# Substitutions in a nanobody against an ArsR family regulator

The target was a bacterial transcriptional regulator of the ArsR family, a group of DNA-binding proteins that includes many metal sensors.

Target sequence: MNDICSTNCKTAQLIAANRKKISRYKNFSKAVVFYKLLGNQTRQKILLILIKSELCVCDIAESINLSVPATSQQLKMLKQAGILVQRNTGKMVYYSFANLEVEGVITSLLSNIIEKI

The site centered on a strand running from Val85 to Asn88, together with strand residue Ser96. Around these lay loop residues Lys52, Ser53, Glu54, Thr89, Ala98 and Asn99, and helix residues Lys79 and Leu100.

Starting nanobody: QVQLQESGGGLVMTGGSLRLSCAVSGRTDSLRLVAWFRQAPGKEREFVSGMNLLLGNTYSADSVKDRFTISRDKTKNTVYLQMNSLKPEDTAVYYCAAVRPNQSYNLDDPNDYNYWGQGTQVTVSS

Co-folded model of the target and the binder:
């Protein structure tokens, strides 16, 4: 298979504008980390049950059939990435989405986009 | 850069009611929770009631559960504390507080709250 660009290149202005767009975006590494976190079935289950919800670690663990320590480890990864926030009260630890923007992206992905592709 | 302003305190008889208001202004777009704390003379500030601004969930201390109700008016960006069946032990300065957590926060720890109002006095007389 040969993929040779046989057409005249686009105008220099288009190429320069695209390169500037790429160079101005500062979050490629952060975005890659975010997408890699979503590429795990256990974390997808956690995020699904937290849509419009706040749950304690024990209820999350029970819901996804995972041990409390293993569940806590996954939740900490999502927290450190800025996807979830932890709330402590007495002996209980609760998790929920960090903000509506992140929750909205996850909701759209899991409930809408995947169904359509 | 968040401003909190309490109002509605005053003197009331045992068994009476008051409604406190907390006007929230400034950069409120990422606040997680608004809560009421109170401080009686000689005591530490204690959690009273709070509202998760994203989910609408409310939380209340056991001592005021069933008597106090927290609510909000999104159009006025104001959080309310309705205080019913007031008792002399409810006498305190009531503070509105808000949290913008990094990764975690303790609901009832005043040190985890980023923003505080100046307080409003509630006095319940027998």
């Amino acid at each position: 298979m040969n993929d040779i660009c046989s057409t005249n290149c686009k105008t220099a202005q288009l190429i320069a504008a695209n390169r500037k767009k790429i160079s101005r975006y500062k979050n490629f590494s952060k975005a890659v980390v975010f997408y890699k976190l979503l590429g795990n079935q256990t974390r997808q289950k956690i995020l699904l049950i937290l849509i419009k919800s706040e749950l304690c670690v024990c209820d999350i663990a029970e819901s996804i059939n995972l041990s409390v320590p293993a569940t806590s480890q996954q939740l900490k990864m999502l927290k450190q990435a800025g996807i979830l926030v932890q709330r402590n009260t007495g002996k209980m630890v609760y998790y929920s989405f960090a903000n509506l923007e992140v929750e909205g992206v996850i909701t759209s992905l899991l409930s809408n986009i995947i169904e359509k592709i | 850069q968040v401003q909190l302003q309490e109002s509605g305190g005053g003197l009331v008889m045992t068994g009476g009611s008051l409604r406190l208001s907390c006007a929230v202004s400034g950069r409120t777009d990422s606040l997680r929770l608004v809560a009421w704390f109170r401080q009686a003379p000689g005591k530490e500030r204690e959690f009273v009631s709070g509202m998760n601004l994203l989910l609408g969930n409310t939380y209340s201390a056991d001592s005021v559960k069933d008597r106090f109700t927290i609510s909000r008016d999104k159009t006025k960006n104001t959080v309310y504390l309705q205080m019913n069946s007031l008792k002399p032990e409810d006498t305190a300065v009531y503070y509105c507080a808000a949290v913008r957590p990094n990764q975690s926060y303790n609901l009832d720890d005043p040190n985890d709250y980023n923003y505080w109002g100046q307080g409003t006095q509630v006095t319940v007389s027998s």

Numbering is sequential along each chain and follows no antibody scheme. All structures and outcomes here were computed, with effects judged at the predicted interface, and none was measured. Each step altered the parent sequence, meaning the best design up to that point. Substitutions always refer to the binder.

## Step 1: L54N/L107N

Leu54 in CDR2 rested against the target's Asn99 and Leu100. Leu107 in CDR3 lay on target Arg87 and Thr89 and paired its backbone with Asn88.

The modelled interface improved, and this became the parent sequence. Asn54 kept the Leu100 contact, while Asn107 kept all of leucine's partners. Elsewhere, binder Asn102 gained hydrogen bonds to target Ala98 and Asn99, and Ser104 to the Gln86 backbone, while Pro101 and Gln103 lost contacts. This CDR3 rearrangement may explain the gain, but neither substitution can be credited alone.

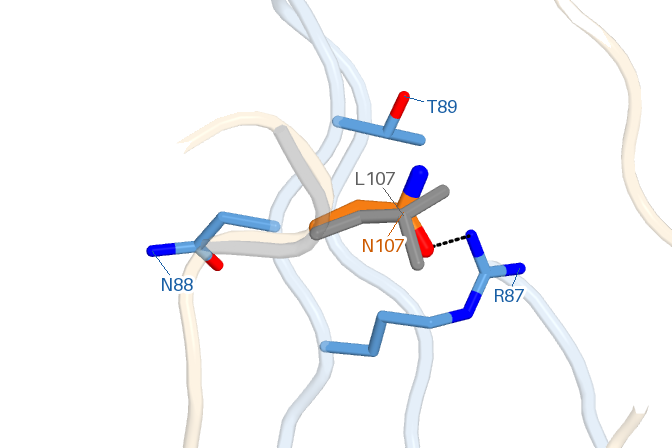
L107N is shown with Arg87, Asn88 and Thr89, with the old side chain gray, the new one orange and target residues blue. The close-ups each come from a single predicted structure, whose polar contacts are dashed; the text goes by what most predictions agree on, which may be fewer bonds.

## Step 2: R32T/Y105R

Arg32 in CDR1 touched target Val85 and hydrogen-bonded to Ser96 and the backbone of Phe97 and Ala98. Tyr105 in CDR3 paired its backbone with target Gln86 and Asn88 and leaned on Arg87.

The predicted effect was strongly negative, and no binding mode could be assigned with confidence. Threonine probably could not match arginine's reach, and a positive charge at 105 may have repelled Arg87.

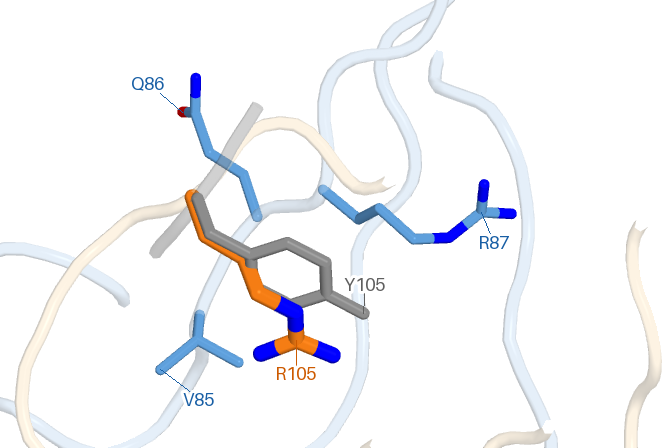
Y105R is laid onto the earlier design's pose beside target Val85, Gln86 and Arg87.

## Step 3: N102Y

Asn102 in CDR3 shared a backbone hydrogen bond with target Ala98 and also bonded to Asn99.

Tyrosine was predicted to be highly damaging, leaving the nanobody's placement uncertain. A large aromatic ring may not fit where a compact amide did.

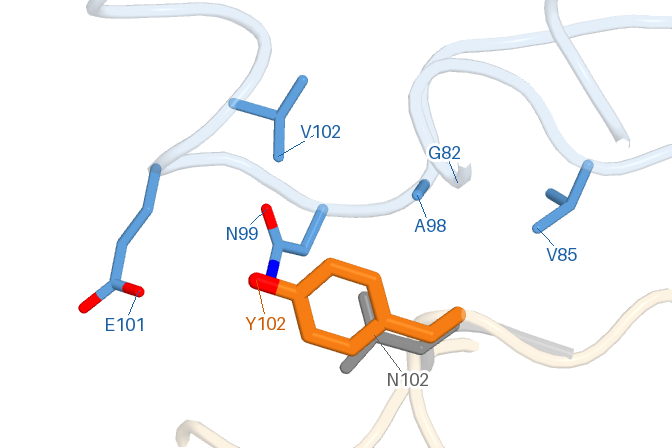
N102Y is shown among target residues including Val85, Ala98 and Asn99.

## Step 4: N106V/D108M

In CDR3, Asn106 sat against target Asn88, and Asp108 only grazed Asn88, Thr89 and Gly90.

The modelled interface deteriorated sharply, and no reliable complex emerged. Hydrophobic side chains may suit this polar edge poorly, although either substitution could have been responsible.

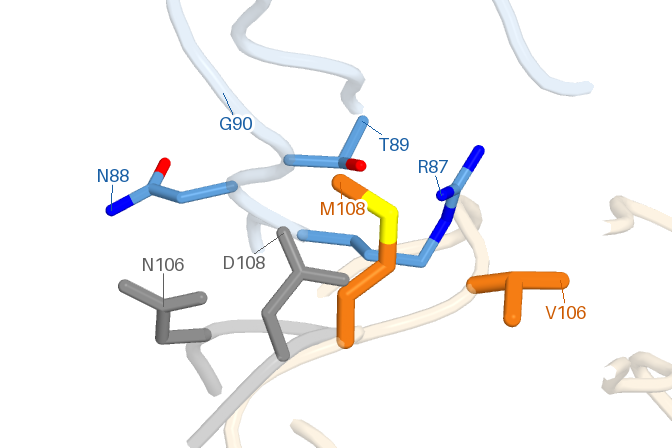
N106V/D108M is overlaid on the earlier design's pose near target Arg87, Asn88, Thr89 and Gly90.

## Step 5: L55E

Leu55 in CDR2 nestled against the target loop of Lys52, Ser53 and Glu54.

This substitution was predicted to diminish binding greatly. Glu55 retained only Ser53 and formed no salt bridge with Lys52. Binder Asn52 and Asn57 gained hydrogen bonds to target Glu54, but Arg32 lost its bond to Ala98 and Asn106 its contact with Asn88. Leucine's nonpolar surface probably mattered, and the new charge may have been repelled by Glu54.

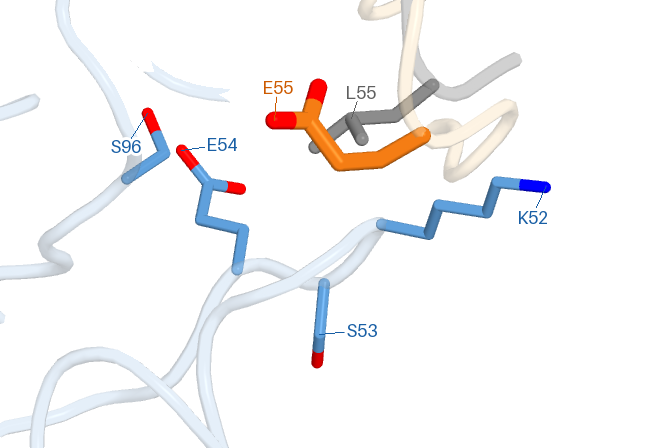
L55E is shown with target Lys52, Ser53, Glu54 and Ser96.

## Step 6: N54S/L55N

Binder Asn54 touched target Leu100, while neighboring Leu55 covered the Lys52 to Glu54 loop.

The pair had a large negative predicted effect and gave no dependable pose. Asparagine is uncharged, so the result fitted a need for nonpolar packing at 55, though the shorter serine at 54 may have contributed.

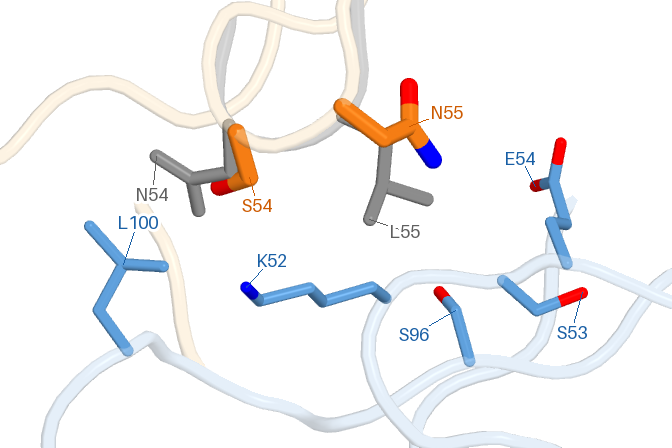
N54S/L55N is shown near target Lys52, Ser53, Glu54, Ser96 and Leu100.

## Step 7: Y59L

Tyr59 in CDR2 hydrogen-bonded to target Glu54 and rested on Arg87.

Leucine was predicted to be very damaging, and the model could not settle on a docking position. It offered neither a hydrogen-bonding side chain for glutamate nor a flat ring for arginine, which may explain the loss.

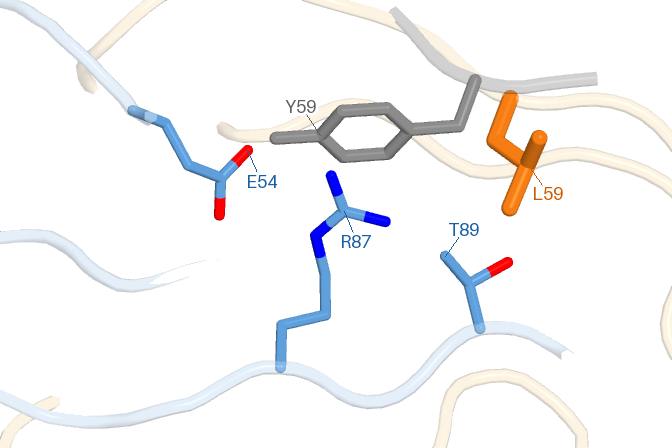
Y59L is shown with target Glu54, Arg87 and Thr89.

## Step 8: Y59K

Lysine replaced the same tyrosine, which bridged target Glu54 and Arg87.

Predicted binding fell steeply, with no trustworthy arrangement of the chains. Lysine could in principle pair with Glu54, but it lacks a ring and would bring positive charge close to Arg87.

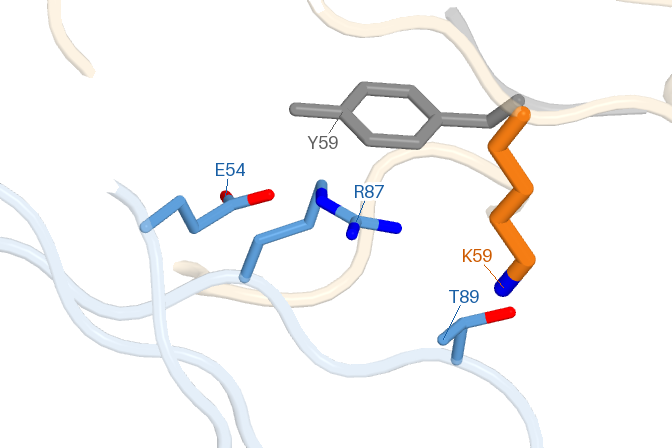
Y59K is laid onto the earlier design's pose beside target Glu54, Arg87 and Thr89.

## Step 9: L55K/S104W

Leu55 contacted the target's Lys52 to Glu54 loop. Ser104 in CDR3 lay against target Gln86 and hydrogen-bonded to its backbone.

The modelled interface deteriorated severely, and its geometry was uncertain. Lysine may have disturbed the packing at 55, or tryptophan may have crowded the strand where a small serine had fitted.

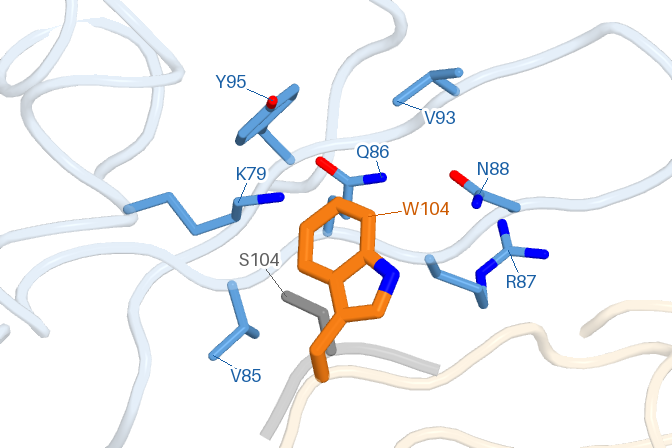
S104W is overlaid on the earlier design's pose near target residues including Lys79, Val85 and Gln86.

## Step 10: N106D/N107L

Asn106 touched target Asn88. Asn107, here returned to the original leucine, contacted Arg87 and Thr89 and paired its backbone with Asn88.

The predicted effect was negative. Asp106 added a hydrogen bond to Asn88 and Leu107 kept the same partners, so the contacts did not explain the decline. A polar residue may suit 107 better, but the aspartate could equally have been the cause.

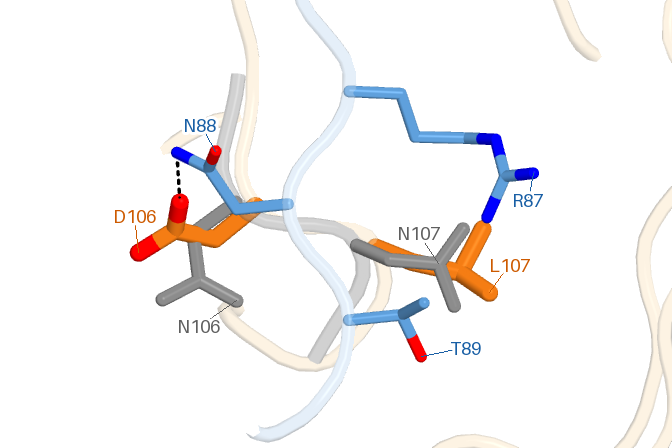
N106D/N107L is shown with target Arg87, Asn88 and Thr89.

## Step 11: Q103K/N107E

Gln103 in CDR3 only brushed target Val85, while Asn107 lay along Arg87, Asn88 and Thr89.

The pair was predicted to boost binding and was carried into the parent sequence. Glu107 formed a salt bridge with Arg87, keeping its backbone bond to Asn88 and its contact with Thr89. Lys103 stayed peripheral. Binder Asn106 gained a hydrogen bond to target Asn88, while Asn102 lost its bond to Ala98. The salt bridge was a plausible reason for the gain, though E107 was never tested without K103.

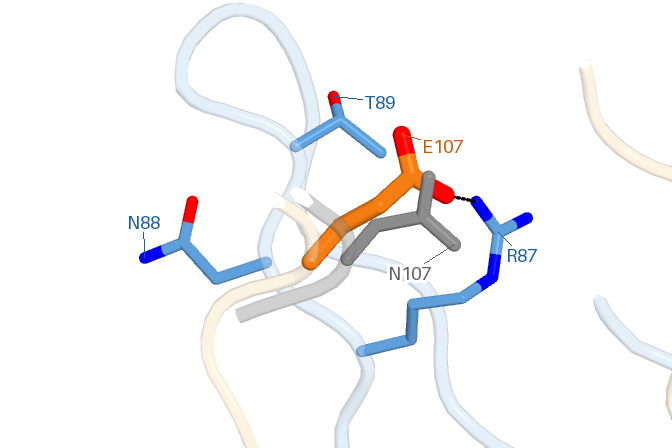
N107E is shown with target Arg87, Asn88 and Thr89.

## Step 12: Y59H/Y105A

Both tyrosines leaned on target Arg87. Tyr59 also bonded to Glu54, and Tyr105 paired its backbone with Gln86 and Asn88.

Together the substitutions were predicted to be highly damaging. His59 touched only Thr89. Ala105 preserved the backbone pairing but lost Arg87, which binder Leu33 now contacted. Backbone bonds apparently could not make up for the missing tyrosine side chains.

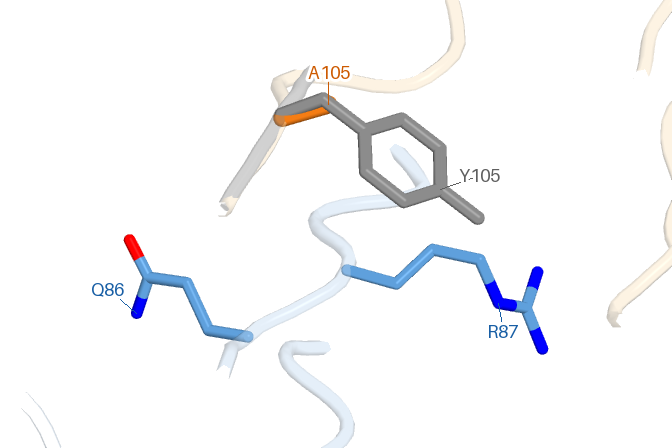
Y105A is shown with target Gln86 and Arg87.

## Step 13: P101V

Pro101 in CDR3 had no consistent contact with the target in the parent sequence.

Valine was predicted to be advantageous and was kept. It only skimmed target Ala98 and Asn99, but binder Asn102 recovered its backbone bond to Ala98, and Arg32 gained one to the Gln86 backbone. Removing proline's constraining ring may have let the loop settle more favorably.

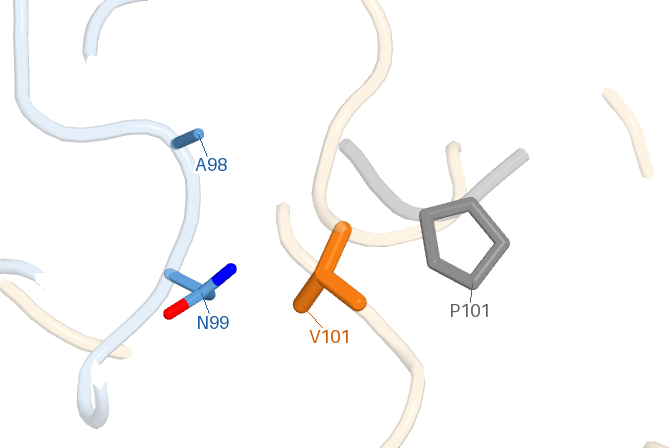
P101V is shown with target Ala98 and Asn99.

## Step 14: T28I

Thr28 in CDR1 made no lasting contact with the target.

The substitution was predicted to be tolerated, with essentially no change, and the parent sequence kept threonine. Ile28 also stayed clear of the target, probably explaining the neutral result.

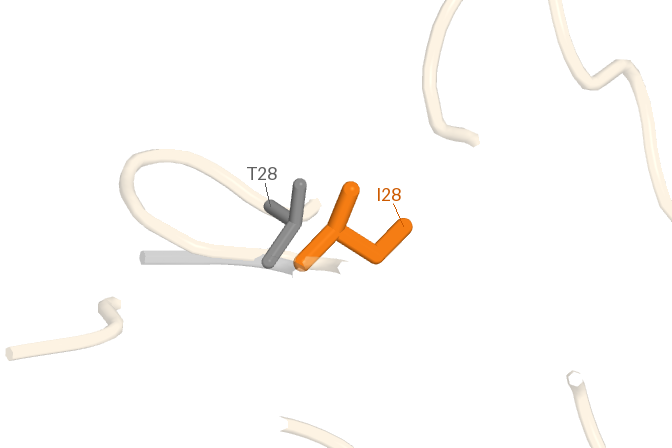
T28I is shown with no target residue close enough to draw.

## Step 15: Y59H/D108V

Tyr59 linked target Glu54 and Arg87, while Asp108 lightly touched Thr89.

The predicted effect was strongly negative. Yet His59 hydrogen-bonded to both Glu54 and Arg87 and still lay against the arginine, while Val108 remained marginal. Binder Arg32 traded its Gln86 bond for one to Phe97, Asn57 gained a bond to target Glu54, and Asn106 lost its bond to Asn88. These contacts did not clearly account for so large a decline, and either substitution may have caused it.

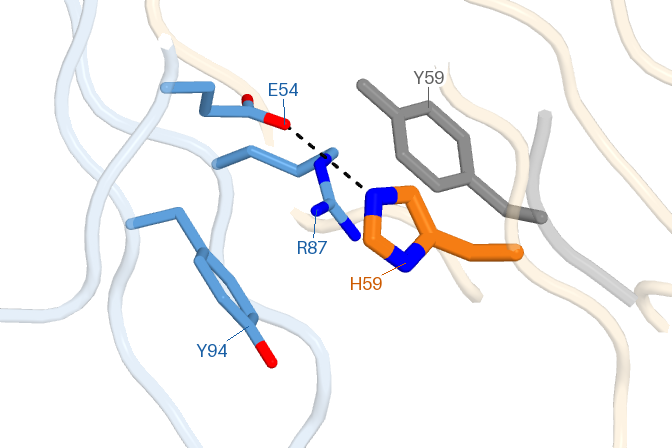
Y59H is shown with target Glu54, Arg87 and Tyr94.

## The final design

The best design came from step 13 and differed from the start by L54N/P101V/Q103K/L107E. Its interface was confidently modelled and predicted to be far better than the original.

Final nanobody: QVQLQESGGGLVMTGGSLRLSCAVSGRTDSLRLVAWFRQAPGKEREFVSGMNLNLGNTYSADSVKDRFTISRDKTKNTVYLQMNSLKPEDTAVYYCAAVRVNKSYNEDDPNDYNYWGQGTQVTVSS

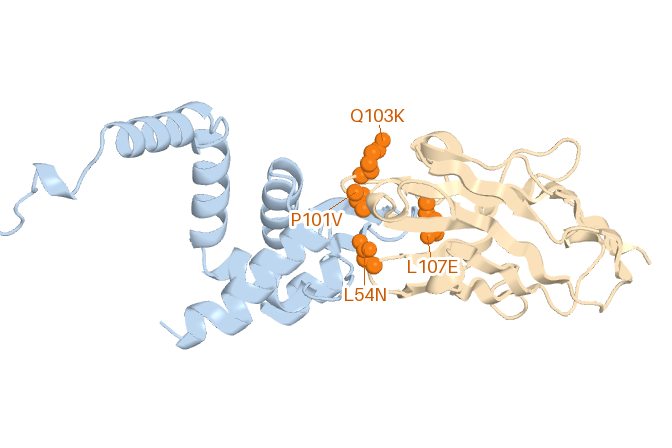
The final complex is shown with the target pale blue, the binder pale orange and side chains that differ from the start as orange spheres.

## What this target wants from a binder

The predictions favored a CDR3 running along the target strand, with binder positions 105 and 107 pairing their backbones with Gln86 and Asn88. Target Arg87 was best served by tyrosines at 59 and 105 and a glutamate at 107, with Tyr59 also bonding to target Glu54.

Single substitutions supported keeping nonpolar leucine at 55, tyrosine at 59 and compact asparagine at 102, and choosing valine over proline at 101. Evidence from paired substitutions was less direct for Tyr105 and Glu107, as it was for Arg32 reaching Val85 and Ser96, Asn54 beside Leu100, and the small polar Ser104 and Asn106 along the strand.

The models argued against charged or polar residues at 55, replacement of Tyr59 and bulk at 102. More tentatively, they disfavored bulk at 104, positive charge beside Arg87 and hydrophobic residues at 106 or 108.